# Side-chain substitutions at an antibody interface with an ArsR-type protein

The target is an HTH arsR-type domain-containing protein: MAKATVLPERQRGVCCPPRLLLPAAKVDDLAELLKAIADPTRLQMVLALREASEPVCVCDFTAAFELSQPTVSHHMGKLREAGLVEASRRGIWTYYRLRRDLPAPVRRLIASLG

The starting antibody Fv has a heavy chain (HC) and a light chain (LC), each numbered sequentially: VH: QVQLVQSGAEVKKPGASVKVSCKAFGYTFTDFGIHWVRQAPGQGLEWVGWIDPLDGDTNYAQKFQGRVTMTRDTSISTAYMELSRLRSDDTAVYYCARPHDYNRTLAIWGQGTMVTVSS VL: DIQMTQSPSSVSASVGDRVTIACRASESIGSLLNWYQQRPGKAPQLLIYAASFLESGVPSRFSGSGSGTDFTLTINSLQPEDFATYYCQQYVGIRRTFGGGTKLEIK

Here is the predicted structure of the unmutated complex.
Amino acid sequence: MAKATVLPERQRGVCCPPRLLLPAAKVDDLAELLKAIADPTRLQMVLALREASEPVCVCDFTAAFELSQPTVSHHMGKLREAGLVEASRRGIWTYYRLRRDLPAPVRRLIASLG
Amino acid sequence: QVQLVQSGAEVKKPGASVKVSCKAFGYTFTDFGIHWVRQAPGQGLEWVGWIDPLDGDTNYAQKFQGRVTMTRDTSISTAYMELSRLRSDDTAVYYCARPHDYNRTLAIWGQGTMVTVSS
Amino acid sequence: DIQMTQSPSSVSASVGDRVTIACRASESIGSLLNWYQQRPGKAPQLLIYAASFLESGVPSRFSGSGSGTDFTLTINSLQPEDFATYYCQQYVGIRRTFGGGTKLEIK
């Protein structure tokens, strides 16, 4: 059995703050990334793009999620502004894919989802 | 501690080739793409290309297609840019750069390598 | 490729002045725009990314704004160390393009 940890008794007004690991700007970067994928619909979209071998058409997302094209475009817009996806057009059709130049920490985060 | 250190200045004649190195320190070399950017004396910044050190995939600016080759040696954490058939307007400082940890902005730059092409 | 048009090409200003530099993209780039500062003989240094986010260690007198095609860099209360050349850069895809630069000179 692992030995149980006994926490020291706290004195009111005395704090021992933990070490802050990241500079504030890096925390902001990571937080914005996490916010972009924290939505259930966007999370599923990211997972679908992760598994796709080719760019995915907006129409395939509308069918899969039973969402309107403006709603799909809204979600993809949030992913694009977070730097996760890129859009391309072919005729009247818009396609999305995960960016291939994502830094490995970002790729590993996405790989660890679901 | 994270840094990119480039090879020293080069002087070349027209028609020759140059190979500039960029050694990575303080991080896992294959985790981040390496971009190359040049700057002719008194001029602006010009993107040359990119290499993914993991698999060696590349993307080059149109004007350098056919003259530039980007490679890497993962065993020594070093990226290379080779520019062939040099001409006088290739005289420039050549920089390597990598992105931020969590986004694609070029945050970490090498010190630059001056390449002078003169007859 | 997406062209970036930067204006003005040079600015003459005094310490304490407020300076605004413009950058225009040939097509919408969303907020995927960086600003760099380059001092003579040095590599470029990132100031602002995603149009408006300050890089770590950048003084708060620098700010960026804009989205789509039109962007600005503003320096409030110019300091002696701010006399340098400034570049915008789009990063929509792997291929990058820079503005032509704005040289900020002491008046």

All structures, and all judgments of how a substitution affects binding, are computed rather than measured.

## The heavy-chain loops and the target's basic residues

The first variant, HC D31T, is predicted to bind more weakly than the starting design, which serves as the running best. In CDR-H1, HC Asp31 rests against target Ala104, shares a backbone hydrogen bond with it, and forms a salt bridge with target Arg108. Threonine cannot be placed reliably in the model, but its lack of a charge to pair with the arginine is a plausible cause.

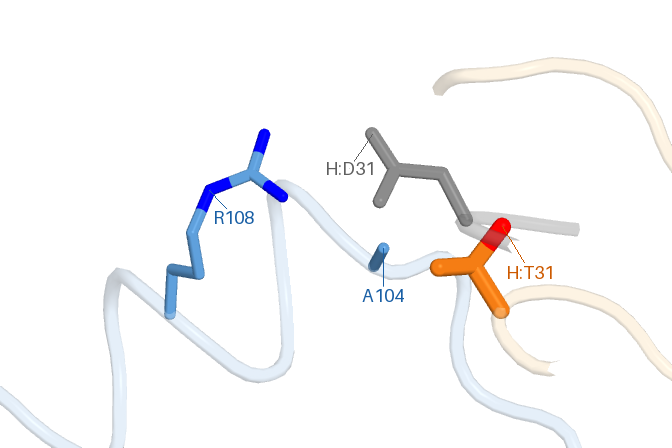
HC D31T beside target Ala104 and Arg108, with the old side chain in gray, the new one in orange and target residues in blue. Throughout, dashed lines are the polar contacts of just the one model drawn; the text follows the consensus of the predictions, so the two can differ.

The HC D31Y variant probably binds less strongly than the running best, according to the prediction. Tyrosine offers more surface for packing near target Ala104, although its position is uncertain. Since both a small and a large neutral residue fall short, the charge pairing with target Arg108 seems to be what matters.

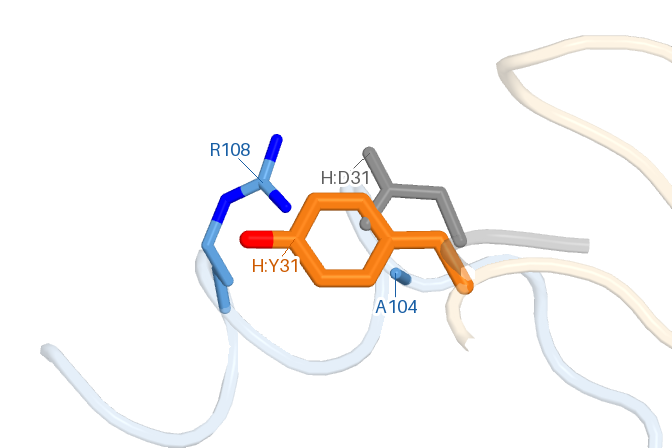
HC D31Y beside target Ala104 and Arg108.

There is reason to expect that HC W50Y/D57Y makes binding weaker. In CDR-H2, HC Trp50 only grazes target Arg100 and Asp101, while HC Asp57 lies against Arg100 and forms a salt bridge with it. Neither tyrosine has a dependable modelled position. Loss of the salt bridge could explain the result, but the two substitutions cannot be separated.

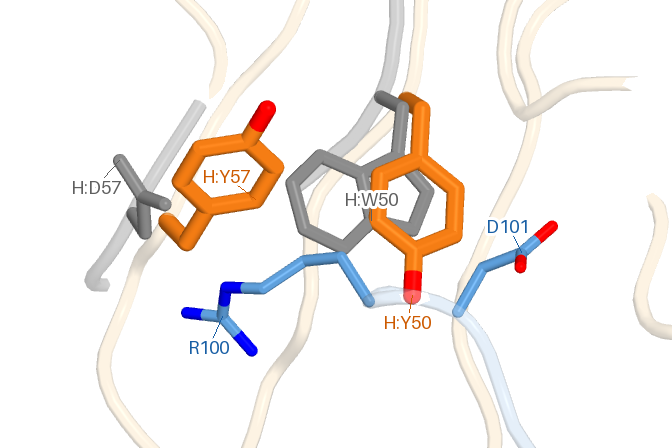
HC W50Y/D57Y with target Arg100 and Asp101.

The prediction marks HC D101F/LC G30H as probably a worse binder. HC Asp101, in CDR-H3, forms a salt bridge with target Lys26 that phenylalanine cannot make. LC Gly30, in CDR-L1, scarcely reaches target Glu81, and histidine adds bulk there. The new contacts are unresolved, and either substitution could be responsible.

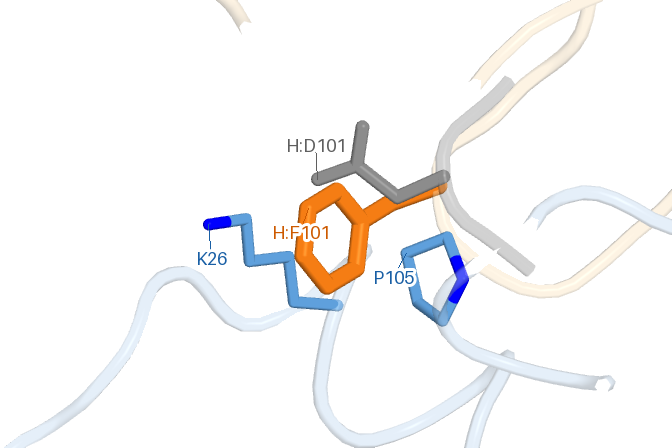
The HC D101F substitution with target Lys26 and Pro105.

Against the running best, LC G30K/I94A is predicted to bind more weakly. LC Ile94, in CDR-L3, lies against target Arg100 and Asp101, and alanine removes most of that side chain. Lysine at LC position 30 could in principle pair with target Glu81, but no trustworthy structure shows this. Reduced packing is one possible explanation, although neither substitution is tested alone.

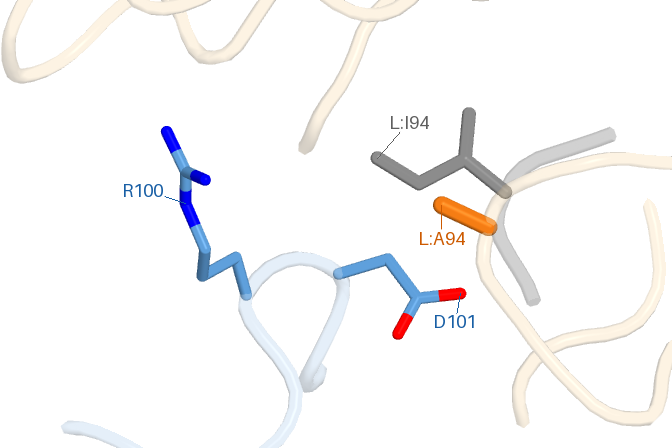
The LC I94A substitution with target Arg100 and Asp101.

As modelled, the HC D101V variant probably binds less strongly, so the starting design remains the running best. This time the aspartate that pairs with target Lys26 is the only residue replaced. Valine's placement is unclear, but a hydrocarbon side chain cannot balance a lysine's charge, which suggests that the salt bridge is worth keeping.

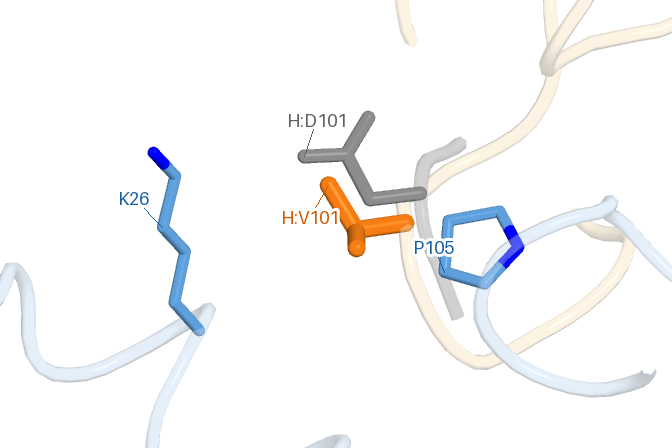
HC D101V with target Lys26 and Pro105.

There is reason to expect that HC R104L makes binding much stronger, and this variant becomes the running best. HC Arg104, in CDR-H3, contacts target Arg99 and Asp101, forming a salt bridge with the aspartate while holding its positive charge close to that of the arginine. Leucine fits among target Gly83, Arg99, Asp101, Leu102 and Pro103. The light chain also engages further: LC Leu32 meets target Arg80 and Glu81, and LC Tyr91 gains a backbone hydrogen bond to target Arg99. A reasonable inference is that burying a long, positive side chain beside another arginine costs more than its salt bridge returns.

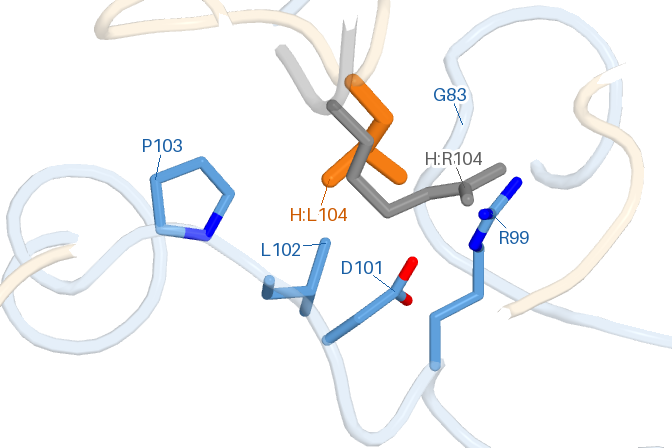
HC R104L among target Gly83, Arg99, Asp101, Leu102 and Pro103.

## Contacts with target Arg99 and the Asp29 helix

LC G93V is computed to be a probably neutral change and is not retained at this step. In CDR-L3, glycine and valine make the same backbone hydrogen bond to target Arg99. Elsewhere, HC Trp50 settles against target Arg100 and HC Asp52 pairs with target Arg107, while HC Leu104 loses contact with target Leu102 and LC Leu32 with target Arg80. These gains and losses may offset each other.

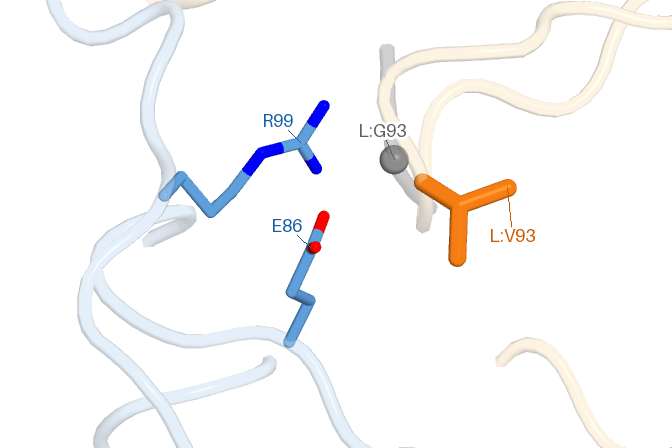
LC G93V with target Glu86 and Arg99.

The HC N103T variant and the running best are predicted to bind about equally, so asparagine stays. HC Asn103, in CDR-H3, donates a hydrogen bond to Asp29 on a target helix. Threonine simply leans against that residue, and HC Tyr102 gains contact with target Val106. The hydrogen bond thus appears replaceable.

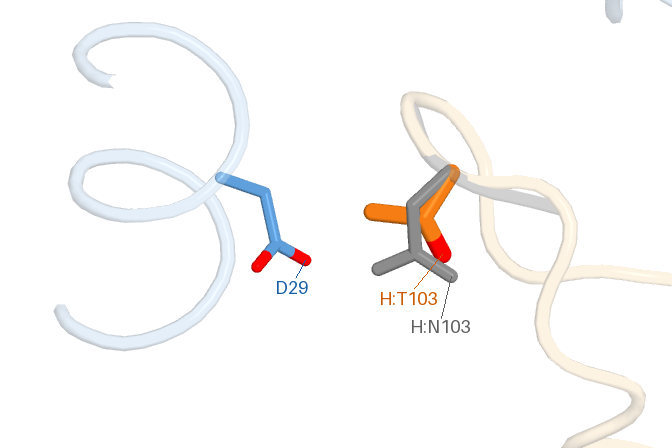
HC N103T beside target Asp29.

By prediction, the LC F53K/G93V variant probably binds more strongly, and both substitutions join HC R104L in the running best. LC Phe53, in CDR-L2, has no consistent target contact, whereas lysine reaches target Glu32 to form a salt bridge. LC Val93 keeps the backbone bond to target Arg99 and touches target Glu86.

The HC Trp50 and Asp52 contacts seen with LC G93V return, and HC Thr58 adds a backbone hydrogen bond to target Arg100. Some packing is lost, including that of HC Tyr102 with target Pro105. Because LC G93V alone is neutral, the gain likely depends on the lysine, either by itself or together with the valine.

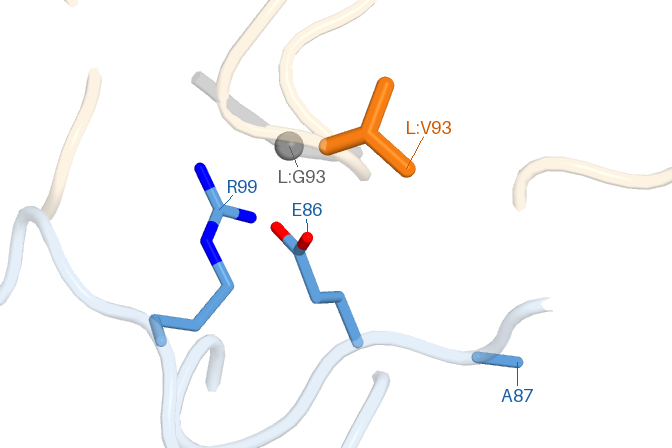
The LC G93V substitution with target Glu86, Ala87 and Arg99.

## The heavy chain along the target loop from Arg99 to Pro103

HC L104W can be expected to make binding weaker. Tryptophan retains leucine's contacts with target Gly83, Arg99, Asp101 and Pro103, extends to Leu102 and Val106, and forms a hydrogen bond with the backbone of target Asp101. The bond from HC Thr58 to target Arg100 disappears. These contacts do not readily explain the decline, although the large ring may be awkward to accommodate.

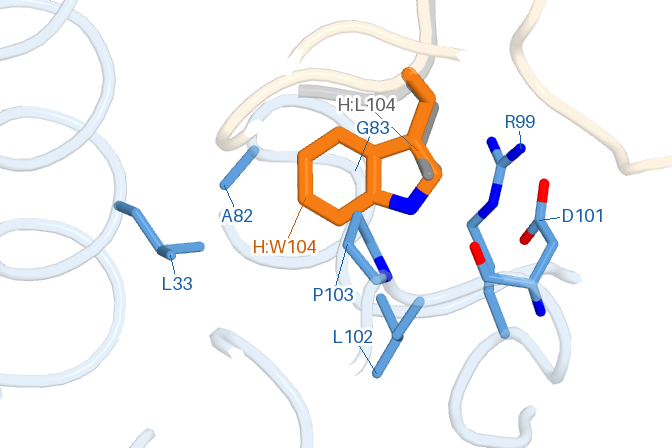
HC L104W among target Leu33, Ala82, Gly83, Arg99, Asp101, Leu102 and Pro103.

The prediction classes HC D57E as probably neutral, and aspartate is kept. The longer glutamate preserves the salt bridge with target Arg100 and adds packing against it. HC Asp52 and Asp55 also pair with that arginine, while the HC Thr58 bond is lost. Either acid seems adequate here, and surrounding one arginine with further carboxylates brings no evident benefit.

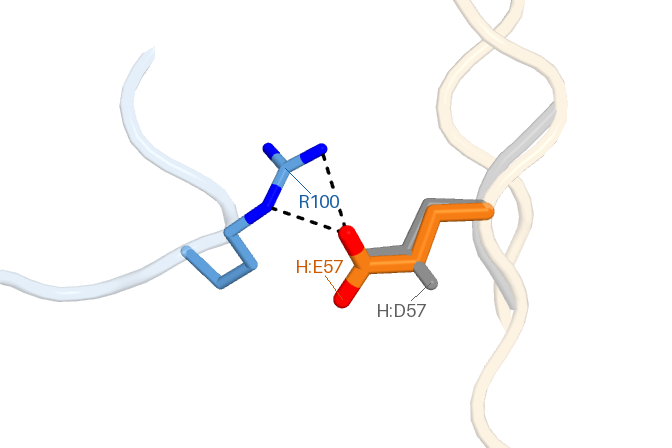
HC D57E beside target Arg100.

Set against the running best, HC L104N is predicted to bind about the same, so leucine stays. Asparagine gives up much of leucine's packing but still touches target Arg99 and forms a hydrogen bond with the backbone of target Gly83. HC Tyr102 regains target Pro105, and the HC Thr58 bond is again absent. With leucine and asparagine both favored over arginine and tryptophan, moderate size and lack of charge appear more important than hydrophobicity.

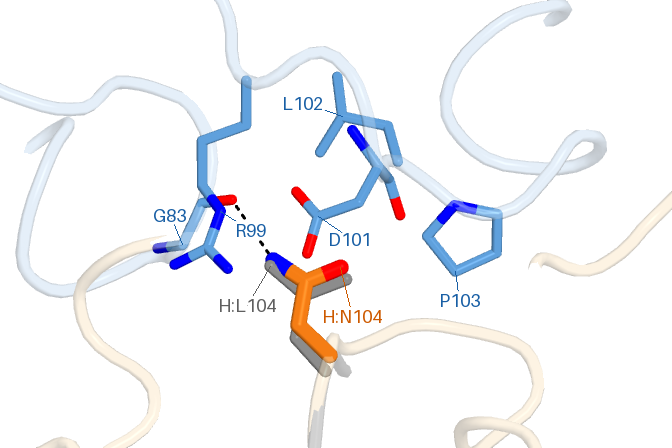
HC L104N among target Gly83, Arg99, Asp101, Leu102 and Pro103.

## Around target Asp29, Arg80 and Glu86

In the model, HC N103R/LC G30D probably binds as strongly as the running best, and it is not adopted. HC Arg103 replaces the hydrogen bond to target Asp29 with a salt bridge and packing. LC Asp30 pairs with target Arg80 but also approaches the like charge of target Glu81. Contacts around HC Tyr102 and Leu104 rearrange, and the HC Thr58 bond is lost. Repulsion and the cost of removing water from charged groups may cancel the new attractions.

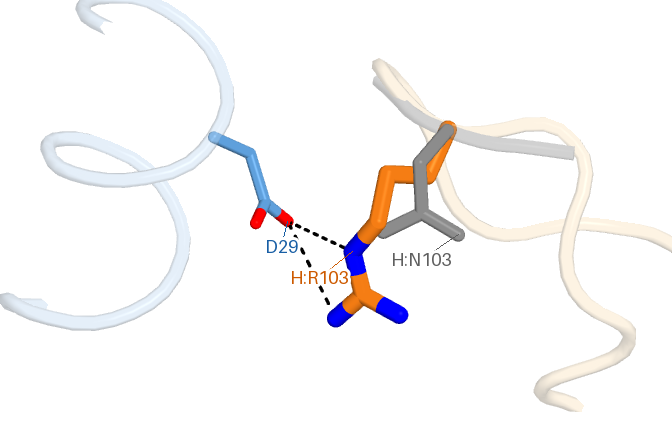
The HC N103R substitution beside target Asp29.

There is reason to expect that LC S28T makes binding neither stronger nor weaker, and serine remains. This CDR-L1 position makes a backbone hydrogen bond to target Arg80 with either residue. Threonine's extra methyl group alters no other contact, as befits an interaction made through the main chain.

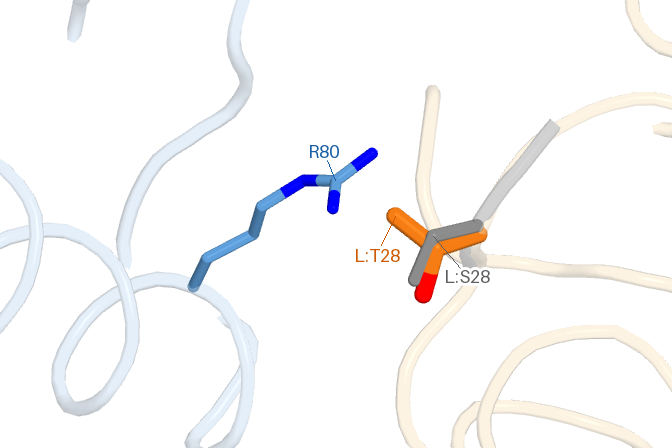
LC S28T beside target Arg80.

HC N103T/LC V93T is computed as probably a neutral change, leaving the running best in place. HC Thr103 again trades the hydrogen bond to target Asp29 for packing. LC Thr93, similar to valine in shape but more polar, keeps the backbone bond to target Arg99 and loses contact with target Glu86. The backbone bond from LC Ile94 to that glutamate also goes, as does some heavy-chain packing with target Lys26 and Pro105. The interface appears to tolerate these losses.

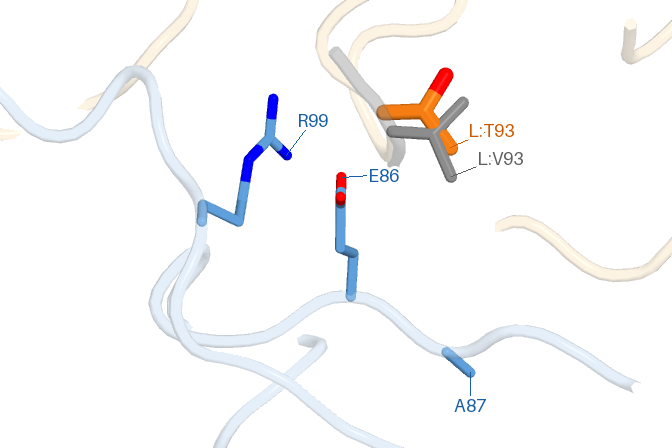
The LC V93T substitution with target Glu86, Ala87 and Arg99.

LC G30D alone is predicted to match the running best, so glycine is kept. Where glycine hardly meets the target, aspartate forms a salt bridge with target Arg80 while sitting near target Glu81. No other contacts change, which supports the idea that attraction and repulsion roughly balance at this site.

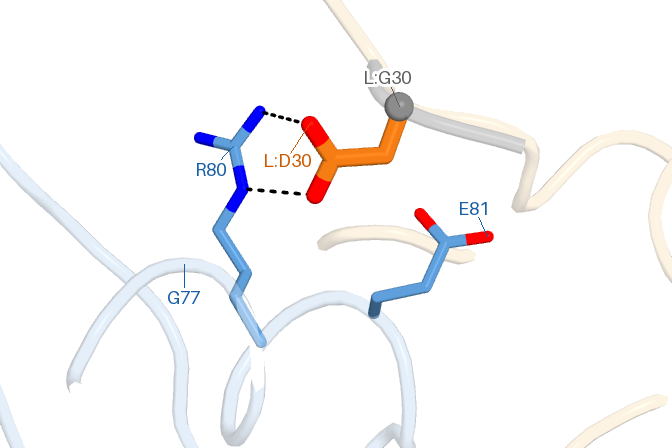
LC G30D with target Gly77, Arg80 and Glu81.

The LC L32W variant probably binds far less strongly, according to the prediction. In the running best, LC Leu32 of CDR-L1 only brushes target Arg80 and Glu81. Tryptophan presses against both and against target Gly83, but backbone hydrogen bonds are lost from LC Ser28 to target Arg80, LC Ser31 to target Glu81, and HC Thr58 to target Arg100. The last also disappears in neutral variants, so the likelier cause is that the bulky ring displaces CDR-L1 from the target helix.

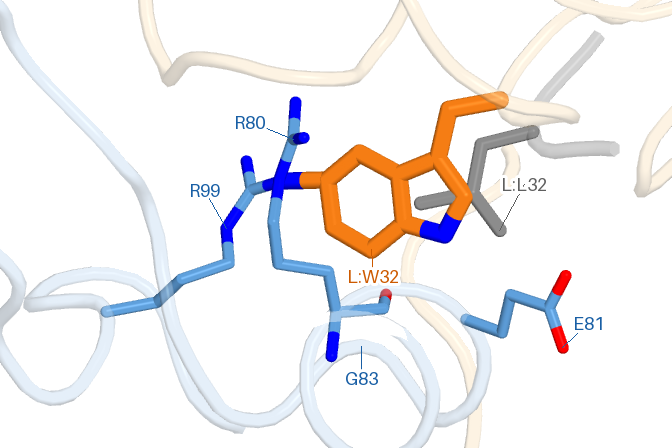
LC L32W with target Arg80, Glu81, Gly83 and Arg99.

## The interface as a whole

The best design overall combines HC R104L with LC F53K/G93V. It is predicted to bind far more strongly than the starting design, and its interface is modelled with moderate confidence.

Its sequence is: VH: QVQLVQSGAEVKKPGASVKVSCKAFGYTFTDFGIHWVRQAPGQGLEWVGWIDPLDGDTNYAQKFQGRVTMTRDTSISTAYMELSRLRSDDTAVYYCARPHDYNLTLAIWGQGTMVTVSS VL: DIQMTQSPSSVSASVGDRVTIACRASESIGSLLNWYQQRPGKAPQLLIYAASKLESGVPSRFSGSGSGTDFTLTINSLQPEDFATYYCQQYVVIRRTFGGGTKLEIK

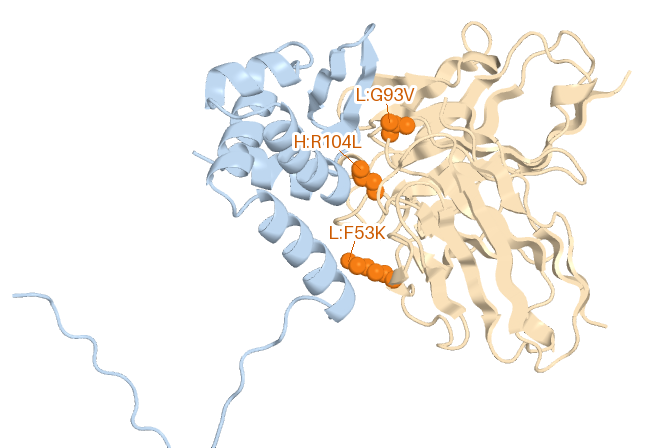
The final complex, with the target in pale blue, the binder in pale orange and the side chains that differ from the start as orange spheres.

The predictions favor a binder that complements the target's charges locally. Acidic side chains suit HC positions 31 and 101, opposite target Arg108 and Lys26, and either aspartate or glutamate serves at HC 57, opposite target Arg100. Lysine at LC 53, tested alongside LC Val93, suits target Glu32. At HC 104, beside target Arg99, the preference is for a medium-sized, uncharged residue such as leucine or asparagine.

HC 103 and LC 28 and 93 are more permissive, the latter two apparently because their hydrogen bonds run through the backbone. The predictions disfavor neutral replacements for the acids at HC 31 and 101, arginine at HC 104, and tryptophan at either HC 104 or LC 32, even though its ring touches more of the target.